Nanobody mutations against a Corallincola CPCC protein

Target, a cysteine-rich CPCC domain-containing protein from Corallincola (possibly one domain of it): MQCPCCDYFTLDQRDRYEICPVCYWEDEPLLDEREASSANLGMALADARINFLAIGACYPSMKKHVLAESKRSMFQHIQRPVVVPKERFSS

Starting nanobody: QVQLVESGGGLVQAGGSLRLSCAASGRPISLYTVGWFRQAPGKERESVAAILLISGETHYADSVKGRFTISRDNSKNTVYLQMNSLKPEDTAVYYCAAGRVRNPLDPERYRYWGQGTQVTVSS

The site includes the target's strand residues Tyr17, Glu18, Ile19, Tyr24 and Glu26, loop residues Thr10, Asp12, Gln13, Pro21, Leu67 and Phe75, and helical residues Lys64, His65 and Met74. The binder's CDR1 starts against Asp12, Met74 and Phe75, its CDR2 against Pro21 and Leu67, and its CDR3 along the stretch from Thr10 to Glu26. Numbering is sequential along each chain and follows no antibody scheme.

All structures and binding outcomes here are computed predictions, with no assay behind them. Each candidate mutates the baseline, the best design so far, and is compared with it.

1. Q: What does L52G do in CDR2? A: The candidate is expected to be a stronger binder and becomes the baseline. Neither leucine nor glycine steadily touches the target. The binder's Leu53 gains packing on the target's Tyr24, while its Arg100 loses salt bridges to Asp12 and Glu18. Removing bulk may let CDR2 settle more comfortably.

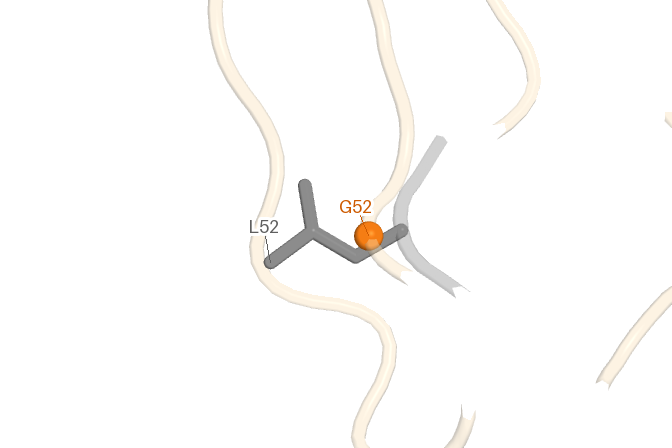
L52G, with no target residue near enough to draw; close-ups show old side chains in gray, new ones in orange and target residues in blue. In every panel, a dashed line is a polar contact in that particular model; a bond that most other predictions lack is treated as absent in the text.

2. Q: How does R100I fare in CDR3? A: It is computed to be highly unfavorable, and no reliable binding arrangement emerges. In the baseline, Arg100 hydrogen-bonds to the target's Thr10 backbone, lies against Glu18, Ile19 and Pro21, and pairs backbone to backbone with Ile19. Short, branched isoleucine probably cannot replace arginine's reach and polar tip.

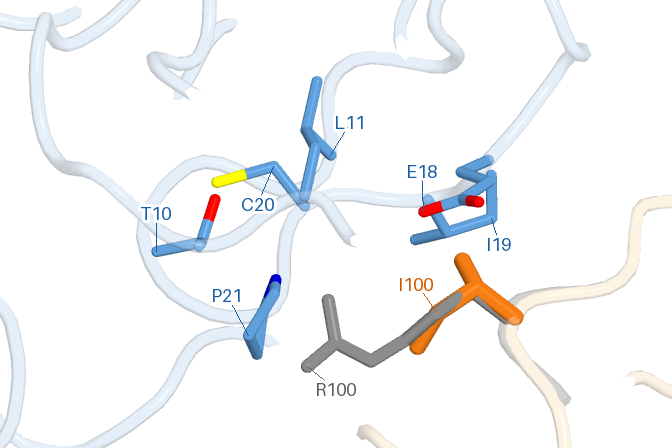
R100I laid onto the baseline pose, near the target's Thr10, Glu18, Ile19 and Pro21.

3. Q: What follows from P28T, G52L and R100E together? A: The candidate is expected to be a much weaker binder, with no trustworthy pose. Binder positions 28 and 52 had no steady target contact. Glutamate at 100 would put negative charge near the target's Glu18 and could not donate a hydrogen bond to Thr10. It is the likeliest cause, though it is not isolated here.

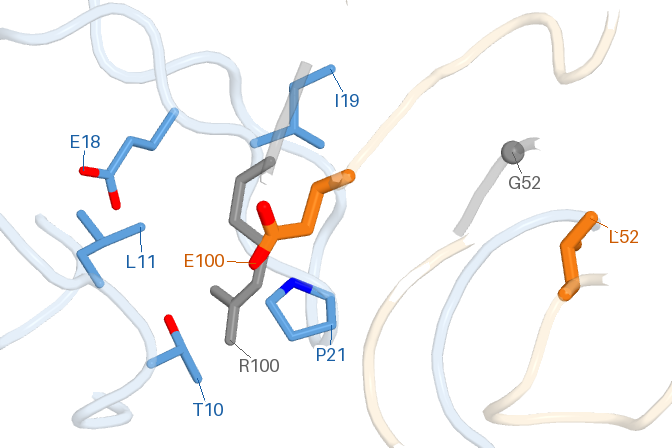
R100E and G52L, with the target's Thr10, Leu11, Glu18, Ile19 and Pro21.

4. Q: What about combining L53P, S55D and P107E? A: The set is computed to be strongly unfavorable, leaving the pose uncertain. The binder's Leu53 had rested on the target's Ile19, Pro21 and Tyr24, whereas Ser55 only grazed Lys64 and His65, and Pro107 had no steady contact. Proline at 53 could shrink that packing and constrain CDR2, but any of the mutations may contribute.

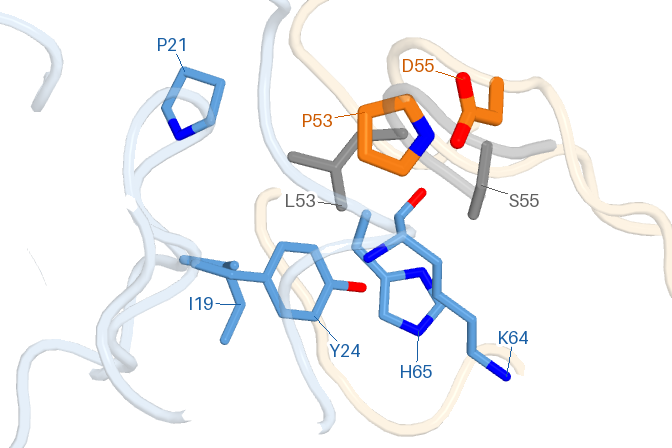
L53P and S55D, with the target's Ile19, Pro21, Tyr24, Lys64 and His65.

5. Q: How does S55T in CDR2 compare? A: A stronger binder is expected, and Thr55 joins Gly52 in the baseline. Like serine, threonine only brushes the target's Lys64 and His65. Its extra methyl group might steady the loop, but the contacts do not explain the gain.

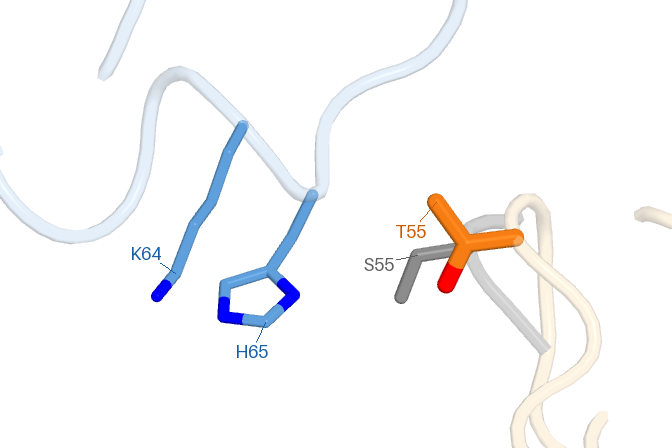
S55T beside the target's Lys64 and His65.

6. Q: What is the effect of I54N in CDR2? A: It is computed to be very unfavorable. Ile54 packed on the target's Pro21 and Leu67, while asparagine finds no steady partner here. The binder's Leu53 also leaves Tyr24 and its Arg111 leaves Gln13, although Arg102 gains a hydrogen bond to Asn40. In this setting, hydrophobic packing seems to be surrendered with too little in return.

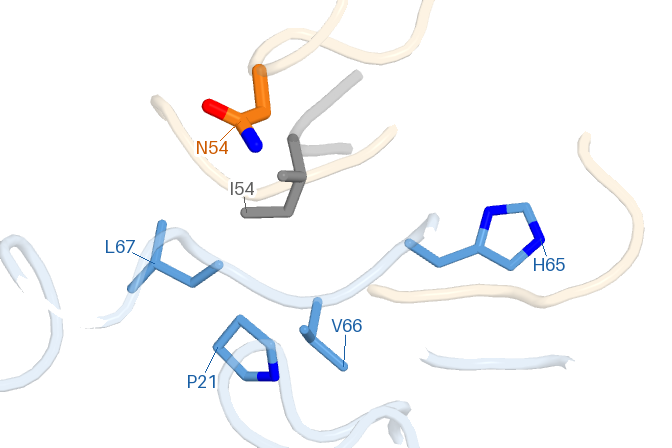
I54N, with the target's Pro21, His65, Val66 and Leu67.

7. Q: How do I54V, R100S and V101I fare as a group? A: The candidate is expected to be a far weaker binder and cannot be placed with confidence. Valine trims the side chain that met the target's Pro21 and Leu67, serine lacks arginine's reach toward Thr10, and Val101 had only skimmed Ile19. Losing Arg100 is a plausible cause, though the effects cannot be separated.

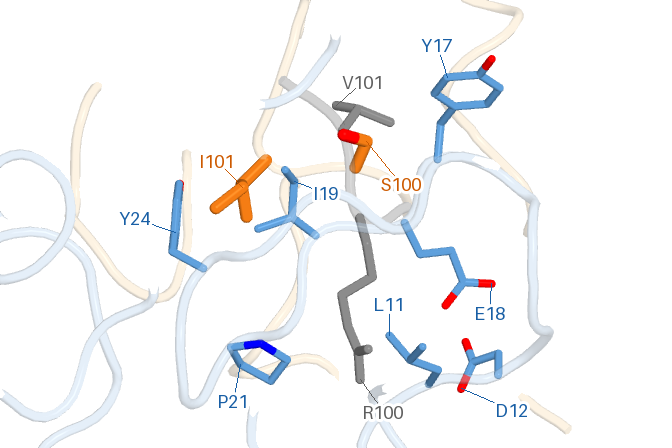
R100S and V101I laid onto the baseline pose, near the target's Asp12, Glu18, Ile19 and Pro21.

8. Q: What does I29L do in CDR1? A: This mutation is computed to be unfavorable. Neither side chain holds a contact with the target, and the binder's Arg100 even regains its salt bridge to Asp12. The contacts leave the loss unexplained; leucine may fit less well within the nanobody itself.

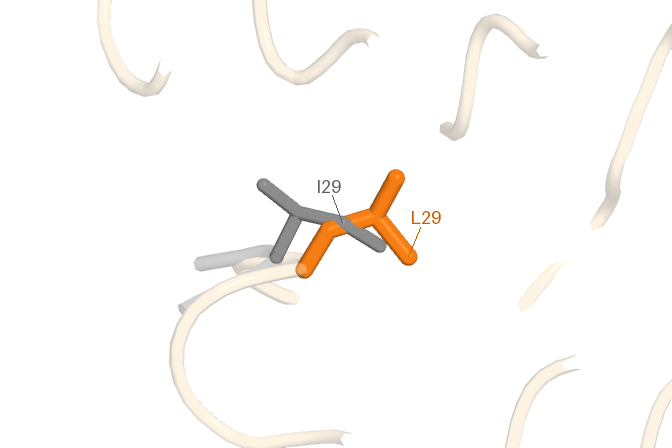
I29L, with no target residue close enough to draw.

9. Q: What happens with I54N, T55D and P107E together? A: The candidate is expected to be a stronger binder, and all three mutations enter the baseline. Asn54 now hydrogen-bonds to the backbone of the target's Pro21 and His65 while packing on Leu67. Asp55 hydrogen-bonds to His65, which threonine only brushed. In CDR3, Glu107 has no steady contact, and Arg102 gains a hydrogen bond to Tyr24's backbone. Since I54N alone fared badly, asparagine apparently needs support, perhaps from Asp55, although Glu107 may also matter. Candidate 4 contained Asp55 and Glu107 too, but alongside Pro53 and Ile54.

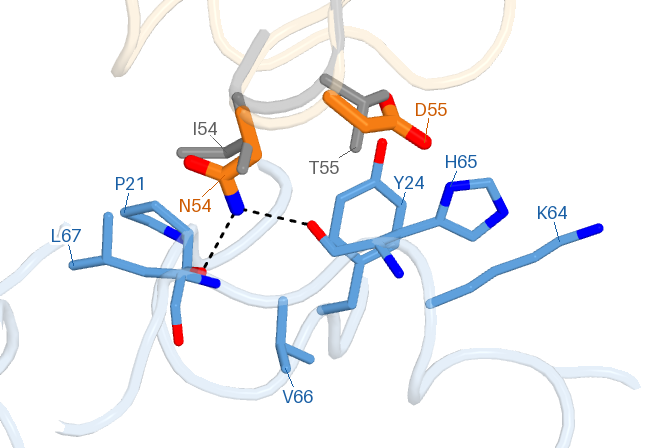
I54N and T55D, with the target's Pro21, Tyr24, Lys64, His65 and Leu67.

10. Q: How does L31R fare in CDR1? A: A much weaker binder is expected. Leu31 nestles against the target's Pro21, Leu67, Met74 and Phe75, but arginine keeps only Phe75. The binder's Leu53 loses Ile19, Asp55 loses its bond to His65, and Arg100 leaves Pro21 while regaining salt bridges to Asp12 and Glu18. A charged side chain appears ill suited to this hydrophobic patch.

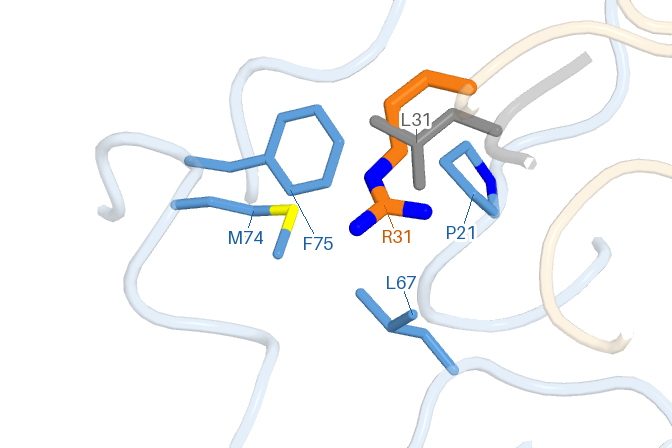
L31R, with the target's Pro21, Leu67, Met74 and Phe75.

11. Q: What comes of R27Y in CDR1? A: It is computed to be roughly neutral, so the baseline keeps Arg27. That arginine formed a salt bridge with the target's Asp12 at the start but now only grazes it, and tyrosine merely brushes Phe75. Neither seems to contribute much.

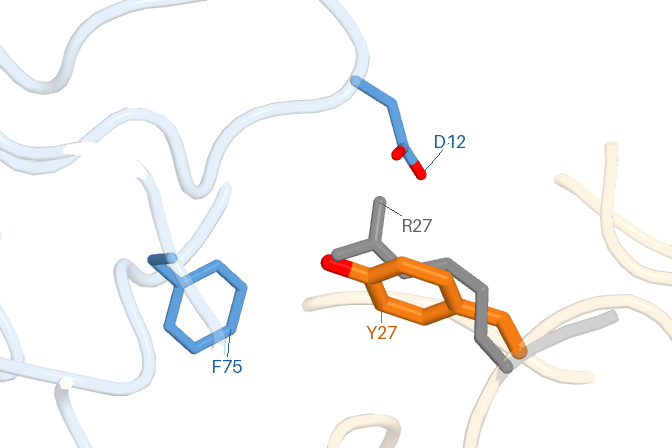
R27Y, with the target's Asp12 and Phe75.

12. Q: What does R109N do in CDR3? A: The mutation is computed to be highly unfavorable. Arg109 lay against the target's Tyr17, whereas the nanobody now adopts a different pose, with Asn109 on Ser38. Arginine's long chain and flat, charged tip suit an aromatic neighbor and may help fix the orientation.

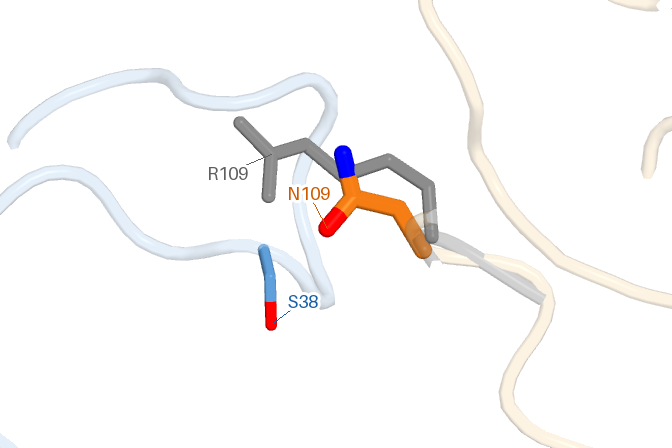
R109N beside the target's Ser38, with the old binder laid onto the new pose.

13. Q: How does N54S in CDR2 compare? A: The candidate is expected to be a far weaker binder. Serine just skims the target's His65, losing asparagine's backbone hydrogen bonds to Pro21 and His65 and its packing on Leu67. A short hydroxyl side chain probably cannot span the gap that the amide bridges.

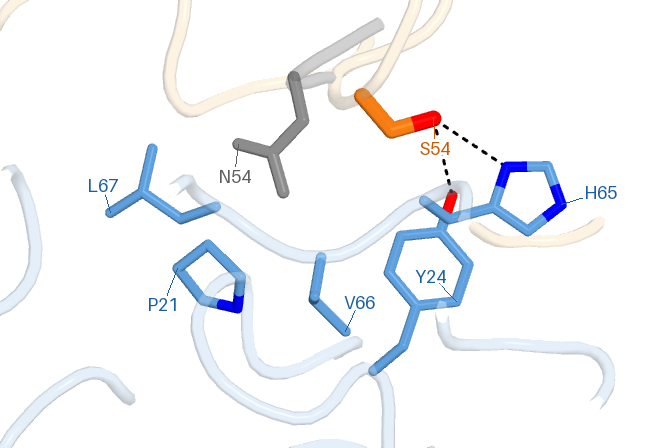
N54S, with the target's Pro21, His65, Val66 and Leu67.

14. Q: What follows from N54L, D55W and R100L together? A: The combination is computed to be strongly unfavorable. Leu54 packs on the target's Pro21, Val66 and Leu67, and Trp55 on Tyr24 and His65, but the hydrogen bonds at these positions disappear. Leu100 touches Leu11, Glu18 and Ile19 and retains the backbone pairing with Ile19, yet loses Thr10 and Pro21. Elsewhere, the binder's Tyr32 loses its bond to Asp12 and Leu53 leaves Pro21 and Tyr24, while Arg109 gains a salt bridge to Glu26. Taken together, the added hydrophobic bulk seems a poor exchange for well-placed polar groups.

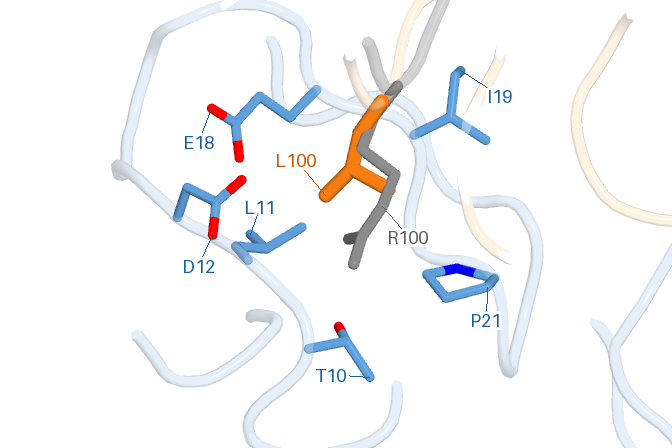
R100L, with the target's Thr10, Leu11, Glu18, Ile19 and Pro21.

15. Q: What about combining N54R, D55N and E57N in CDR2? A: A much weaker binder is expected, and no dependable pose is found. Arginine may be too long for Asn54's place by the target's Pro21 and His65. The other mutations remove negative charge from Asp55, which bonded to His65, and Glu57, which grazed it. Their separate effects are unknown.

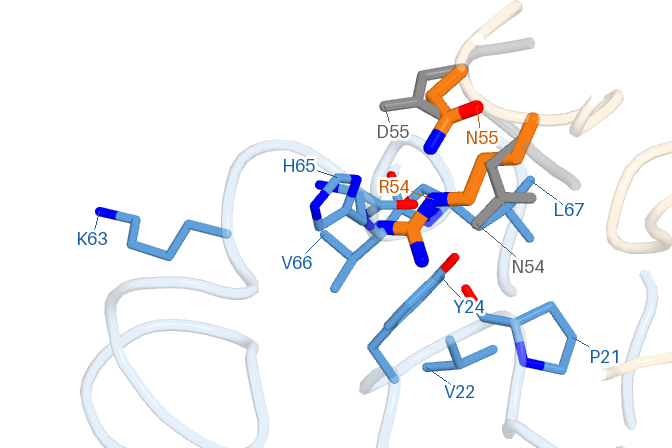
N54R and D55N laid onto the baseline pose, near the target's Pro21, Tyr24, His65 and Leu67.

16. Q: What is the effect of L31M in CDR1? A: It is computed to be unfavorable, though less so than arginine. Methionine retains leucine's contacts with the target's Pro21, Leu67, Met74 and Phe75, so lost partners cannot explain the result. Branched, less flexible leucine may fit more snugly.

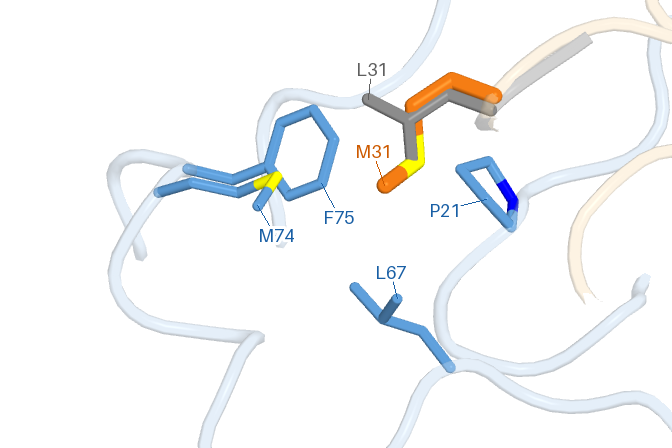
L31M, with the target's Pro21, Leu67, Met74 and Phe75.

17. Q: How does L53I fare in CDR2? A: The candidate is expected to be about as strong a binder, and Leu53 stays. Both isomers pack on the target's Ile19, Pro21 and Tyr24, suggesting that this surface accepts either branching pattern.

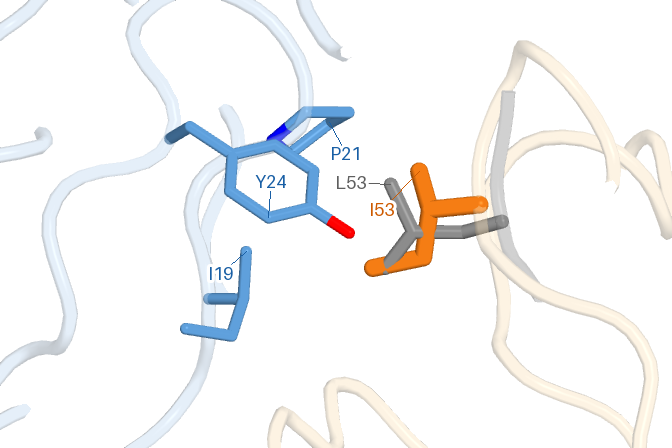
L53I, with the target's Ile19, Pro21 and Tyr24.

18. Q: What does V101T do in CDR3? A: It is computed to be essentially neutral, and Val101 stays. These similarly shaped side chains both skim the target's Ile19. The binder's Arg102 trades its hydrogen bond to Tyr24's backbone for one to Ala39's, and Arg109 gains a salt bridge to Glu26, with no clear net benefit.

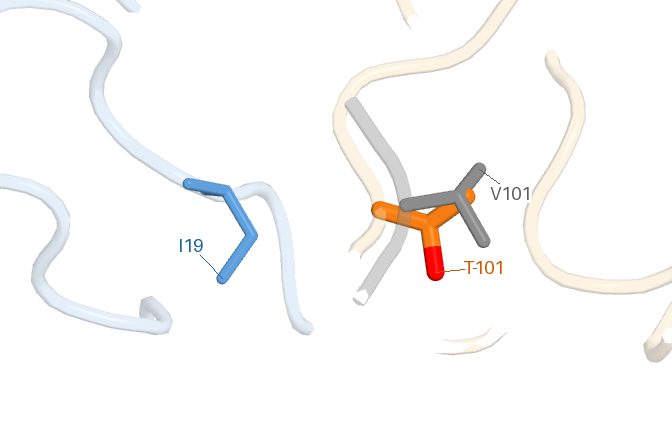
V101T beside the target's Ile19.

The best design overall is candidate 9, which differs from the start by L52G, I54N, S55D and P107E. It is expected to be a much stronger binder than the starting nanobody, although its predicted interface is only moderately confident.

Final nanobody: QVQLVESGGGLVQAGGSLRLSCAASGRPISLYTVGWFRQAPGKERESVAAIGLNDGETHYADSVKGRFTISRDNSKNTVYLQMNSLKPEDTAVYYCAAGRVRNPLDEERYRYWGQGTQVTVSS

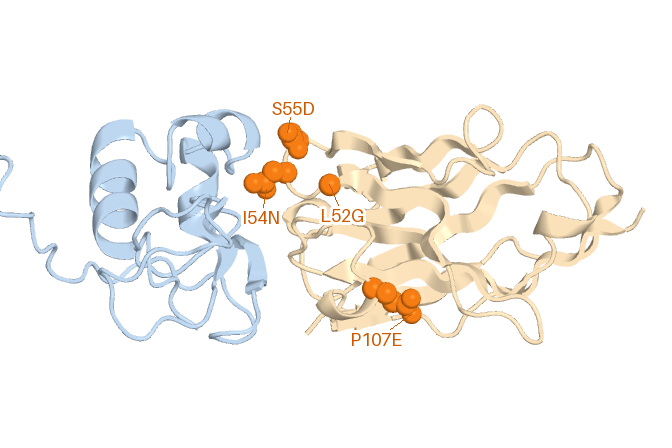
The final complex, with the target pale blue, the binder pale orange and side chains that differ from the start as orange spheres.

Against this target, the predictions favor branched hydrophobic side chains beside precisely placed polar ones. The binder's position 31 prefers leucine against the target's Pro21, Leu67, Met74 and Phe75. Position 53 accepts leucine or isoleucine against Ile19, Pro21 and Tyr24, with glycine preferred to leucine at 52. Asn54 reaches the backbone of Pro21 and His65 when accompanied by Asp55 and Glu107.

In CDR3, the predictions favor Arg100 reaching the target's Thr10 and Arg109 lying on Tyr17. The binder's Tyr32 and Tyr112 hydrogen-bond to Asp12, Arg111 to Gln13, and Arg102 forms a salt bridge with Glu26, though none of these was mutated. Positions 27 and 101 tolerate the substitutions tried.

The predictions argue against replacing Arg100, shortening Arg109, putting charge at 31, leucine at 29 or serine at 54, and introducing Asn54 on its own. Extra salt bridges are a poor guide here, since several candidates gain them and are still expected to be weaker binders.